Designing a minibinder against a MORN repeat variant

The target is a MORN repeat variant from Flavobacteriaceae.

Target sequence: MKFITTIIFTVFVTFFSFSQYSKEYEILTEKLIAADTLNFEEYYKNGEIKEKGTVLTYKIGDYSADYYFGDYFQYFRNGKVKMKAEFDRFGNLLSQKCYLNFGGLCSESTTLEIDSETKDLEELLRVDEKTKVISTDKFYNYSMKLDSMYLKKEGKMIGNKKMGIWKIYSRSGELIDEKQY

Starting binder sequence: MEWTEEDYKKALEEAKKILREDYDISDEYILANITLEPKNEFILEAYVKLEDGEIVYFRVPKQDD

Here is the predicted structure of the unmutated complex.
């Protein structure tokens, strides 16, 4: 008696979605592989953790560069998180949150788009201005009266410059102004 | 329960340490620009307005000894 073995094919459904990377960026970087990976931790003199993360090393011709990759943390001396960031494999910031020393969230950034301003891979990795990054950023203030953090302003950034409409809020969450950049 | 003068002195020294080490702000600038206000019997609120208009806000616990 022969049993017919039914091979269950798992259909891997790939959805085509818009990447946060431009097509030029993807093509330029698609075959680059890190030569080395290093996990690191750094400490304050009192022994408390100060910083930790992962570094990738790339070698392109005579050029060698180190980039943060994955989750990255900075800490206050009291052990609370000061900053948490996520980097892609080329050191581009994907997300960031910054905190005050009691845990209050004071800013956050989420990357929307990453583009290349060059067709040369070494130049892209060596020169920060050849990577264009668009993000959405939020800034929070502390209110002593309310004893809470509140959203003060939010908008888009291109690199380190504000772009588009920035919304400004009151301590009660009311939109009180808009600025065009 | 209340914050004595000695309690404020100890808290100021801790605030200078926080500002120097976590924010890279000099002791001279701190002494001229810091505000300390009790939040409760255990915590001071501390802030320094920087030259660019940014405010560094943080908390300092009451110091032992």
């Amino acid at each position: 008696m022969k049993f017919i073995t039914t091979i269950i094919f798992t259909v891997f459904v790939t959805f085509f979605s818009f990447s946060q990377y431009s097509k030029e960026y993807e093509i330029l970087t698609e075959k680059l592989i890190a030569a080395d990976t290093l996990n690191f931790e750094e400490y304050y003199k009192n022994g408390e953790i100060k910083e930790k993360g992962t570094v990738l090393t790339y070698k392109i011709g005579d050029y060698s560069a180190d980039y943060y990759f994955g989750d990255y943390f900075q800490y206050f001396r009291n052990g609370k998180v000061k900053m948490k960031a996520e980097f892609d494999r080329f050191g581009n910031l994907l997300s960031q949150k910054c905190y005050l020393n009691f845990g209050g969230l004071c800013s956050e950034s989420t990357t929307l788009e990453i583009d290349s301003e060059t067709k040369d891979l070494e130049e892209l990795l060596r020169v920060d201005e050849k990577t264009k990054v668009i993000s959405t950023d939020k800034f929070y203030n502390y209110s002593m009266k309310l004893d809470s953090m509140y959203l003060k302003k939010e908008g888009k950034m291109i690199g380190n410059k504000k772009m588009g409409i920035w919304k400004i809020y009151s301590r009660s969450g009311e939109l009180i102004d808009e600025k065009q950049y | 329960m209340e914050w004595t003068e000695e309690d404020y002195k100890k808290a100021l020294e801790e605030a200078k340490k926080i500002l120097r080490e976590d924010y890279d702000i000099s002791d001279e600038y701190i002494l001229a620009n810091i505000t300390l206000e009790p939040k409760n019997e255990f915590i001071l609120e501390a802030y320094v307005k920087l030259e660019d208009g940014e405010i560094v806000y943080f908390r300092v616990p009451k110091q032992d000894d």

All structures and binding effects described here come from computation, not from measurement.

1. Changing phenylalanine 58 to isoleucine, in the binder's third strand, is predicted to be harmless but of no benefit. Phe58 only grazes target Asn101, whereas isoleucine packs against it. Binder Glu45 also comes to rest against target Tyr142, but close to the like charge of target Asp147. Small gains and costs may cancel, and the starting sequence remains the best design so far.

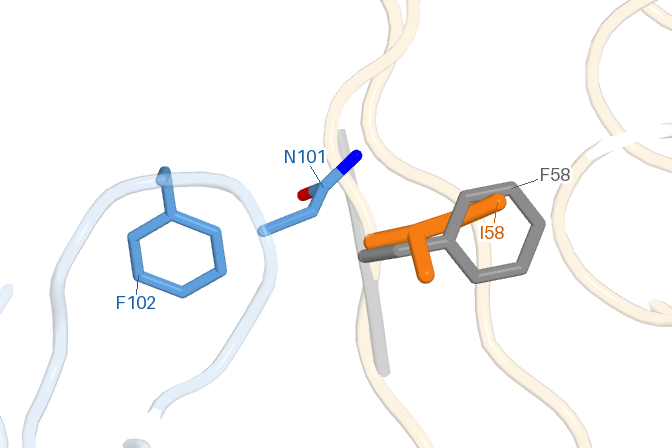
Phenylalanine 58 to isoleucine beside target Asn101 and Phe102, with the old side chain in gray, the new one in orange and target residues in blue. In every panel, a dashed line is a polar contact in that particular model; the text goes by what most predictions agree on, which may be fewer bonds.

2. Tyrosine 57 to glutamine and phenylalanine 58 to asparagine, both in the third strand, are together expected to hurt. The ring of binder Tyr57 lies against target Phe102, Tyr142 and Met144, and with two amides replacing the aromatic pair, the binder cannot be placed reliably on the target. Smaller polar groups probably cover this largely hydrophobic patch poorly, although the cost cannot be divided between the two changes.

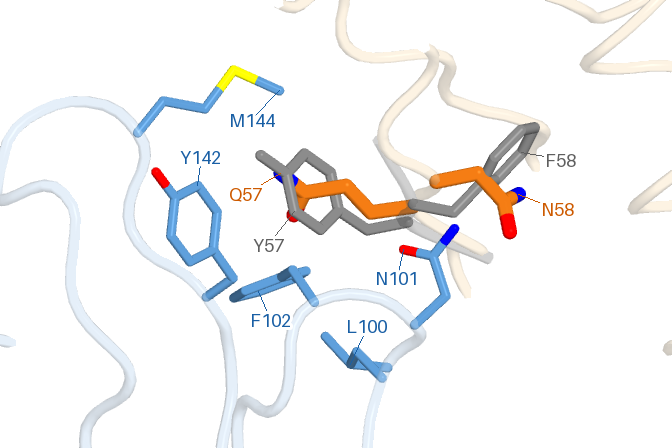
Tyrosine 57 to glutamine and phenylalanine 58 to asparagine, overlaid on the earlier pose, with target Leu100, Asn101, Phe102, Tyr142 and Met144.

3. In the second strand, isoleucine 43 to leucine is predicted to be harmful. Binder Ile43 has no consistent contact with the target, yet the variant's binding position becomes uncertain. The contacts do not explain this. One possibility is that isoleucine, being beta-branched, supports the strand better than leucine does.

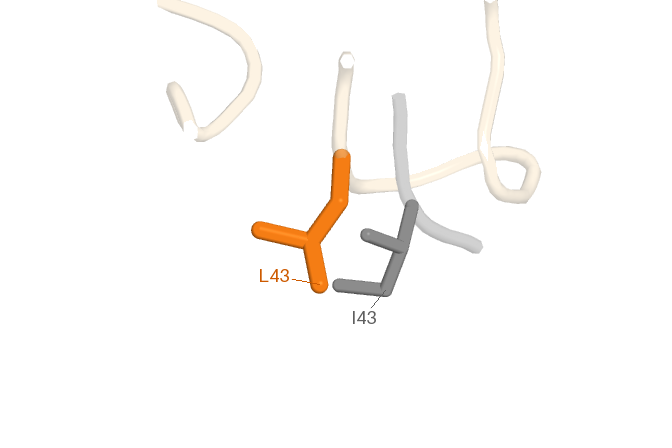
Isoleucine 43 to leucine, with no target residue near enough to draw.

4. This trial pairs tyrosine 23 to leucine, in the first helix, with glutamate 45 to lysine, in the second strand, and is expected to hurt. Binder Tyr23 only brushes target Phe76, while binder Glu45 hydrogen-bonds to target Tyr142 and lies against Met144. The variant has no dependable binding arrangement. Lysine reverses the charge and cannot accept that hydrogen bond, which may matter, but so may the loss of the ring at position 23.

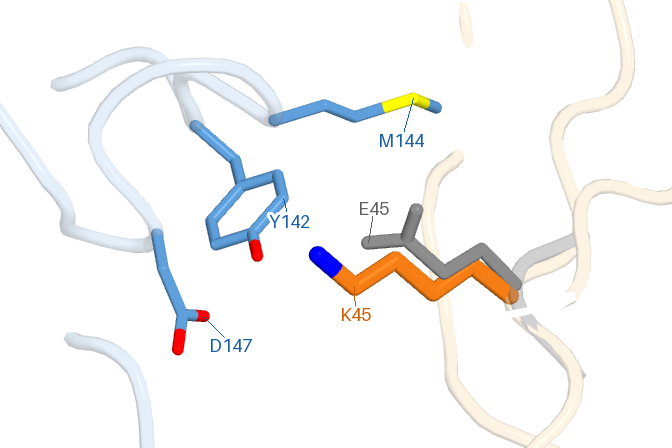
Glutamate 45 to lysine, overlaid on the earlier pose, with target Tyr142, Met144 and Asp147.

5. Glutamate 21 to leucine, in the first helix, is predicted to be harmful. Binder Glu21 both packs against target Arg77 and forms a salt bridge with it. Leucine could supply packing but has no charge to offer, and the variant finds no convincing position on the target. This suggests that the negative charge is an important part of what Glu21 contributes.

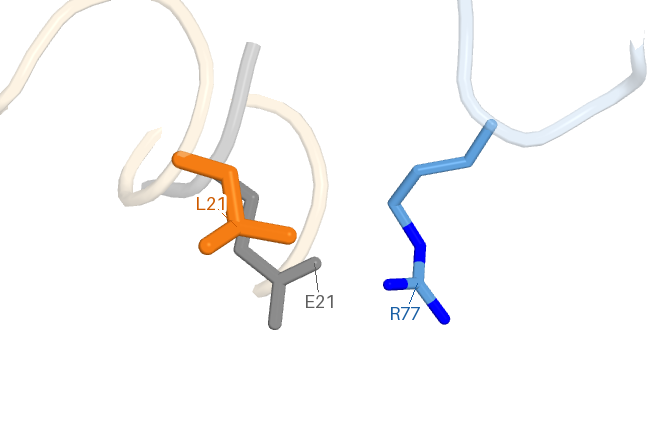
Glutamate 21 to leucine, overlaid on the earlier pose, with target Arg77.

6. A loop change, tyrosine 29 to aspartate, is expected to help greatly. Neither side chain makes a lasting contact with the target, and the differences appear elsewhere. Binder Asp22 now engages target Arg77 through packing, a salt bridge and a hydrogen bond to its backbone, while binder Tyr57 loses touch with target Phe102. The effect is presumably indirect: the altered loop may seat the first helix better against the arginine. Asp29 is carried forward in the best design so far.

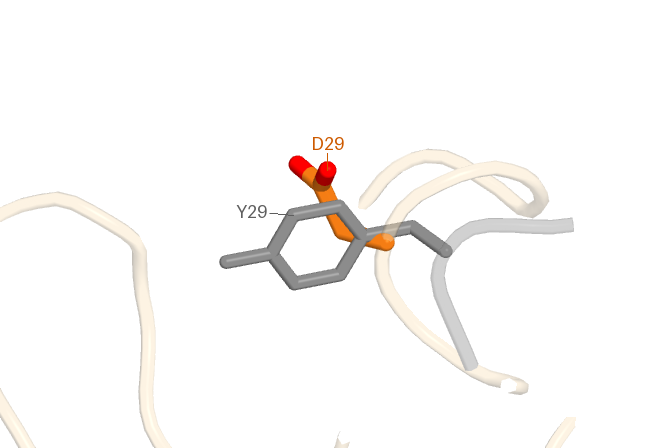
Tyrosine 29 to aspartate, with no target residue near enough to draw.

7. Glutamate 2 to lysine, in the loop at the amino terminus, and phenylalanine 58 to tyrosine, in the third strand, are predicted to be very harmful in combination. Binder Glu2 has no regular partner on the target, and binder Phe58 only skims target Asn101 and Phe102. Such faint contacts do not explain why the variant loses a well-defined binding position. The added hydroxyl might be poorly accommodated, or the reversed charge unfavorable.

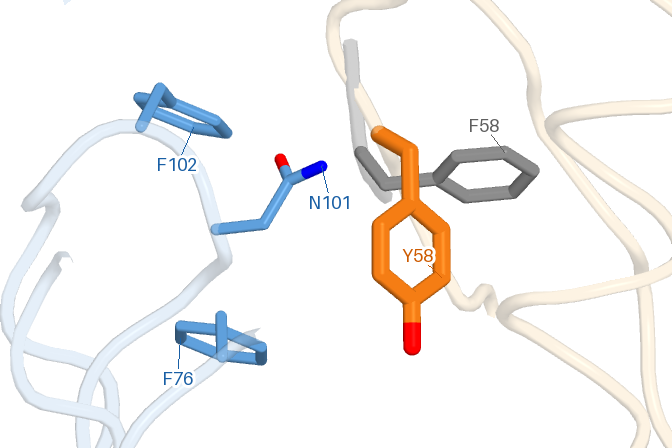
Phenylalanine 58 to tyrosine, overlaid on the earlier pose, with target Phe76, Asn101 and Phe102.

8. Changing aspartate 22 to tyrosine in the first helix and lysine 39 to tyrosine in the first strand is expected to hurt badly. Besides its hold on target Arg77, binder Asp22 rests against target Phe76 and hydrogen-bonds through its backbone to target Lys82. Binder Lys39 forms a salt bridge with target Asp147. Bulky, neutral tyrosines can keep neither charge pair, a likely reason why the variant cannot be positioned with confidence.

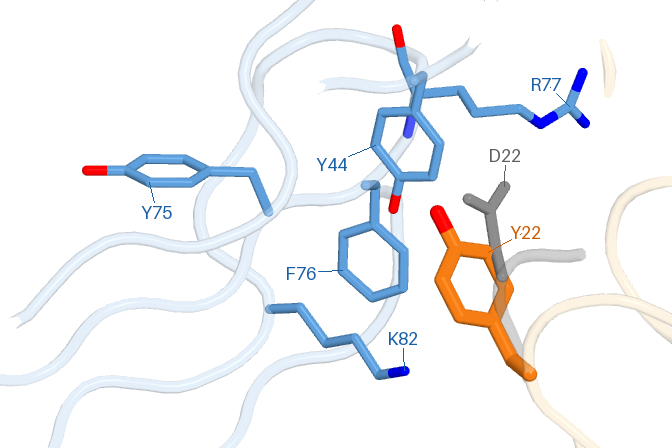
Aspartate 22 to tyrosine, overlaid on the earlier pose, with target Tyr44, Tyr75, Phe76, Arg77 and Lys82.

9. Glutamate 14 to glutamine, in the first helix, comes with tyrosine 47 to tryptophan, in the second strand, and the pair is predicted to be harmful. Neutral Gln14 gives up the salt bridge to target Arg77, while Trp47 lies against target Met144 as tyrosine does. Binder Tyr57 regains target Phe102, but binder Lys17 leaves target Arg77 and binder Glu45 stops packing against target Tyr142. The missing salt bridge is a plausible cause, though the larger ring is not ruled out.

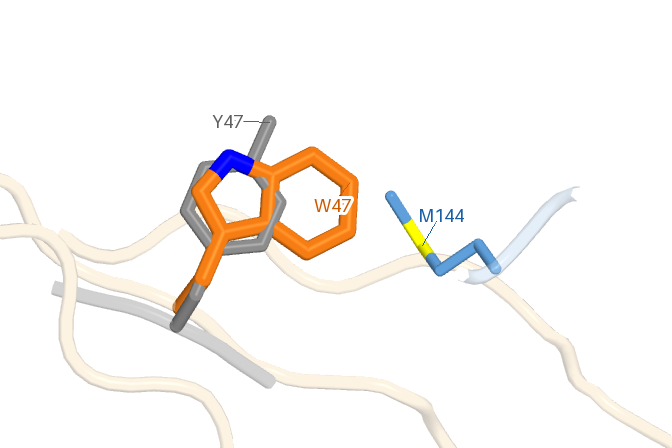
Tyrosine 47 to tryptophan, with target Met144.

10. Together, aspartate 22 to leucine in the first helix and glutamate 45 to glutamine in the second strand are expected to hurt a great deal. No reliable complex emerges. Glutamine could in principle keep the hydrogen bond to target Tyr142 and ease repulsion from target Asp147, whereas leucine cannot keep the salt bridge to target Arg77. Suspicion therefore falls on binder position 22, as it can in trial 8, but neither trial changes that position alone.

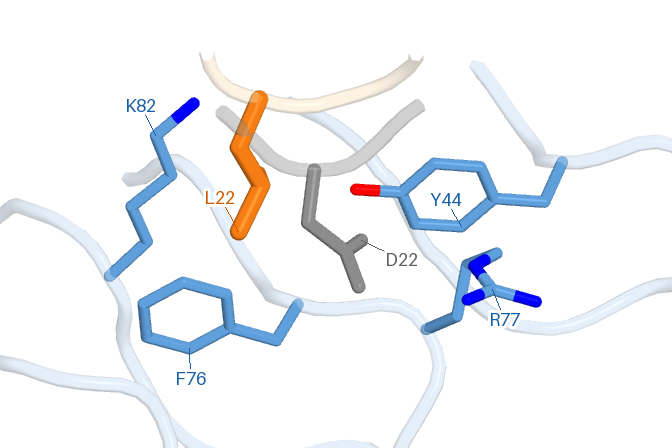
Aspartate 22 to leucine, overlaid on the earlier pose, with target Tyr44, Phe76, Arg77 and Lys82.

11. Arginine 20 to lysine, in the first helix, and aspartate 24 to glutamate, in the following loop, are jointly predicted to be helpful. Binder position 20 has no persistent target contact in either form. Asp24 only just reaches target Lys82, but glutamate, longer by a methylene group, forms a salt bridge with target Lys50. Meanwhile, binder Lys17 and Glu21 stop packing against target Arg77. The extra reach may account for the gain, although Lys20 could contribute. Both changes join Asp29 in the best design so far.

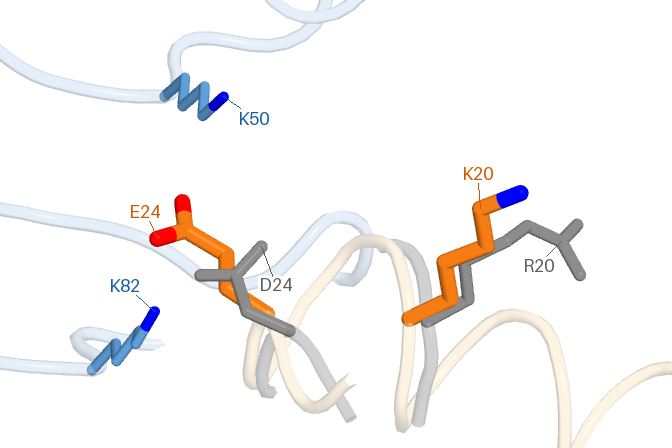
Aspartate 24 to glutamate and arginine 20 to lysine, with target Lys50 and Lys82.

12. At the end of the first helix, tyrosine 23 to glutamate is predicted to be very harmful. In the best design so far, binder Tyr23 nestles against target Phe76, Leu100 and Asn101 and hydrogen-bonds to the Asn101 backbone. Glutamate keeps none of these contacts, and the binder sits differently on the target. The site appears to favor a broad ring with a hydroxyl over a carboxylate, which is costly to shield from water.

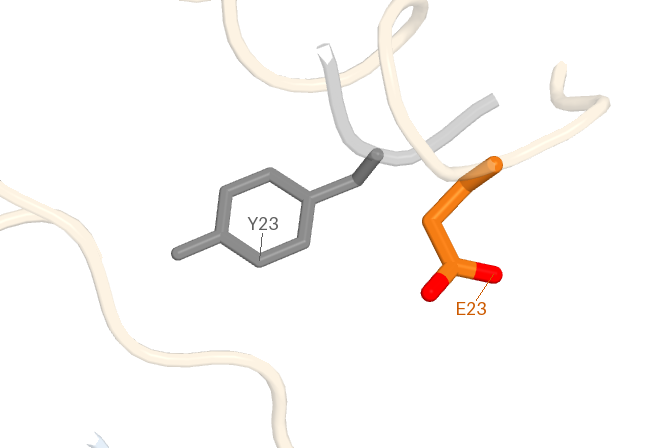
Tyrosine 23 to glutamate, with the old binder overlaid on the new pose and no target residue near enough to draw.

13. This trial combines asparagine 40 to aspartate, in the first strand, with glutamate 45 to aspartate, in the second, and is expected to help. Neither residue at binder position 40 holds a contact with the target. The shorter Asp45 still lies against target Met144; it gives up packing and hydrogen bonding with target Tyr142 but no longer crowds the like charge of target Asp147. Packing also appears between binder Lys17 and target Arg77, binder Tyr23 and target Leu100, and binder Glu37 and target Met144. Less repulsion and a closer fit may outweigh the losses, though neither change can be credited separately. Both are kept.

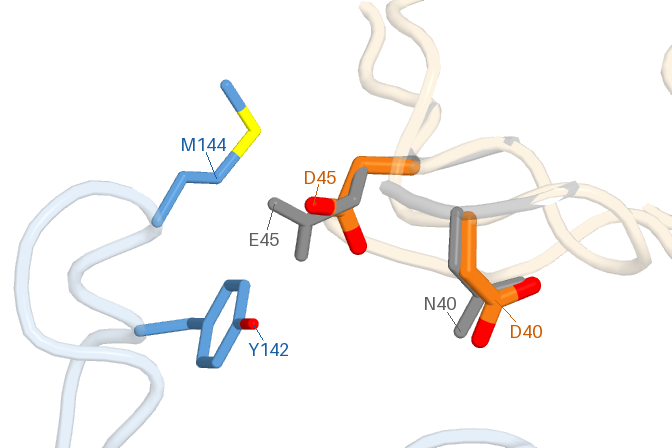
Glutamate 45 to aspartate and asparagine 40 to aspartate, with target Tyr142 and Met144.

14. Two changes in the first helix, glutamate 14 to isoleucine and isoleucine 18 to aspartate, are expected to hurt severely. Binder Glu14 forms a salt bridge with target Arg77, and binder Ile18 lightly contacts target Arg77 and Asn101. The variant's placement is unreliable. Losing the charge pair may be responsible, or aspartate, a poor helix former, may unsettle the binder itself.

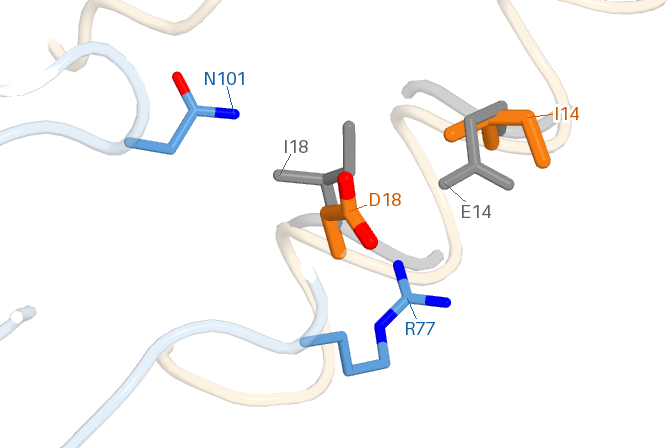
Glutamate 14 to isoleucine and isoleucine 18 to aspartate, overlaid on the earlier pose, with target Arg77 and Asn101.

15. Tyrosine 23 to histidine in the first helix, made with arginine 59 to phenylalanine in the third strand, is predicted to be highly harmful. Binder Arg59 forms a salt bridge with target Asp147, hydrogen-bonds to Tyr142, lies against Phe102 and bonds through its own backbone to Asn101. Phenylalanine's side chain offers neither charge nor hydrogen bonds, and histidine probably falls short of tyrosine's reach toward the target Asn101 backbone. Either loss could explain the lack of a convincing complex.

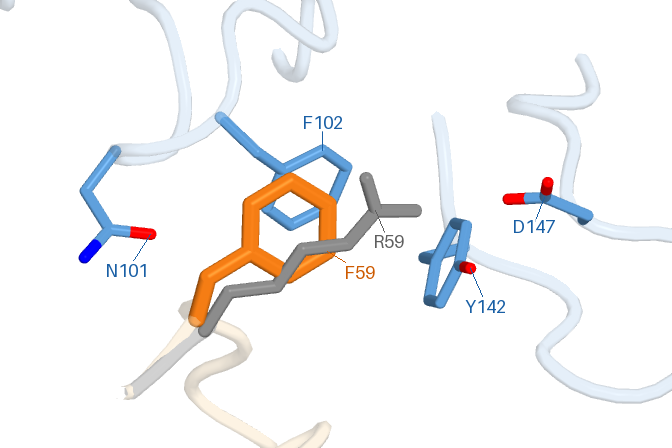
Arginine 59 to phenylalanine, overlaid on the earlier pose, with target Asn101, Phe102, Tyr142 and Asp147.

The best design overall comes from trial 13. It carries arginine 20 to lysine, aspartate 24 to glutamate, tyrosine 29 to aspartate, asparagine 40 to aspartate and glutamate 45 to aspartate. It is predicted to be a far better binder than the starting design, and its interface is modelled with confidence.

Final binder sequence: MEWTEEDYKKALEEAKKILKEDYEISDEDILANITLEPKDEFILDAYVKLEDGEIVYFRVPKQDD

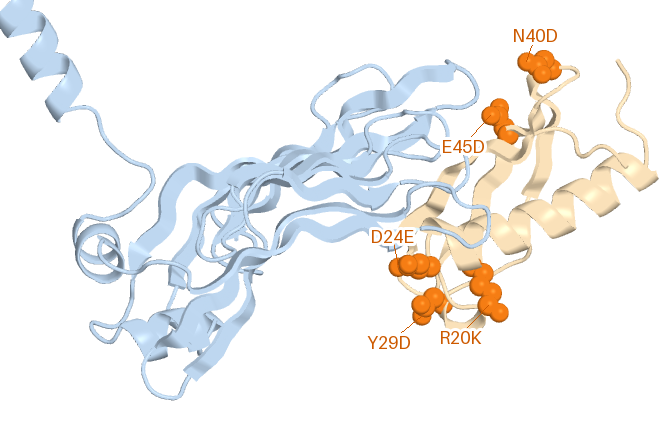
The whole final complex, with the target in pale blue, the binder in pale orange and the side chains that differ from the start as orange spheres.

Against this target, the predictions favor a first helix that surrounds target Arg77 with acidic side chains, here binder Glu14, Glu21 and Asp22, and sets a tyrosine at position 23 against target Phe76, Leu100 and Asn101. On the strands, they favor positive binder Lys39 and Arg59 facing target Asp147, with the arginine also engaging target Phe102 and Tyr142. Aromatic binder Tyr47 and Tyr57 cover target Met144, assisted by binder Glu37 and a short acid at position 45.

Away from direct contact, the predictions strongly favor aspartate over tyrosine at binder position 29 and prefer isoleucine to leucine at 43. Binder Lys20 with Glu24, and Asp40 with Asp45, are supported only as pairs, and the bridge from Glu24 to target Lys50 is not among the final contacts. The predictions argue against removing the helix's acids at 14, 21 and 22, placing an acid at 23, trading the rings at 57 and 58 for amides, and giving up the positive charges at 39 and 59. Of these warnings, those for positions 21 and 23 are the firmest, because each rests on a single change.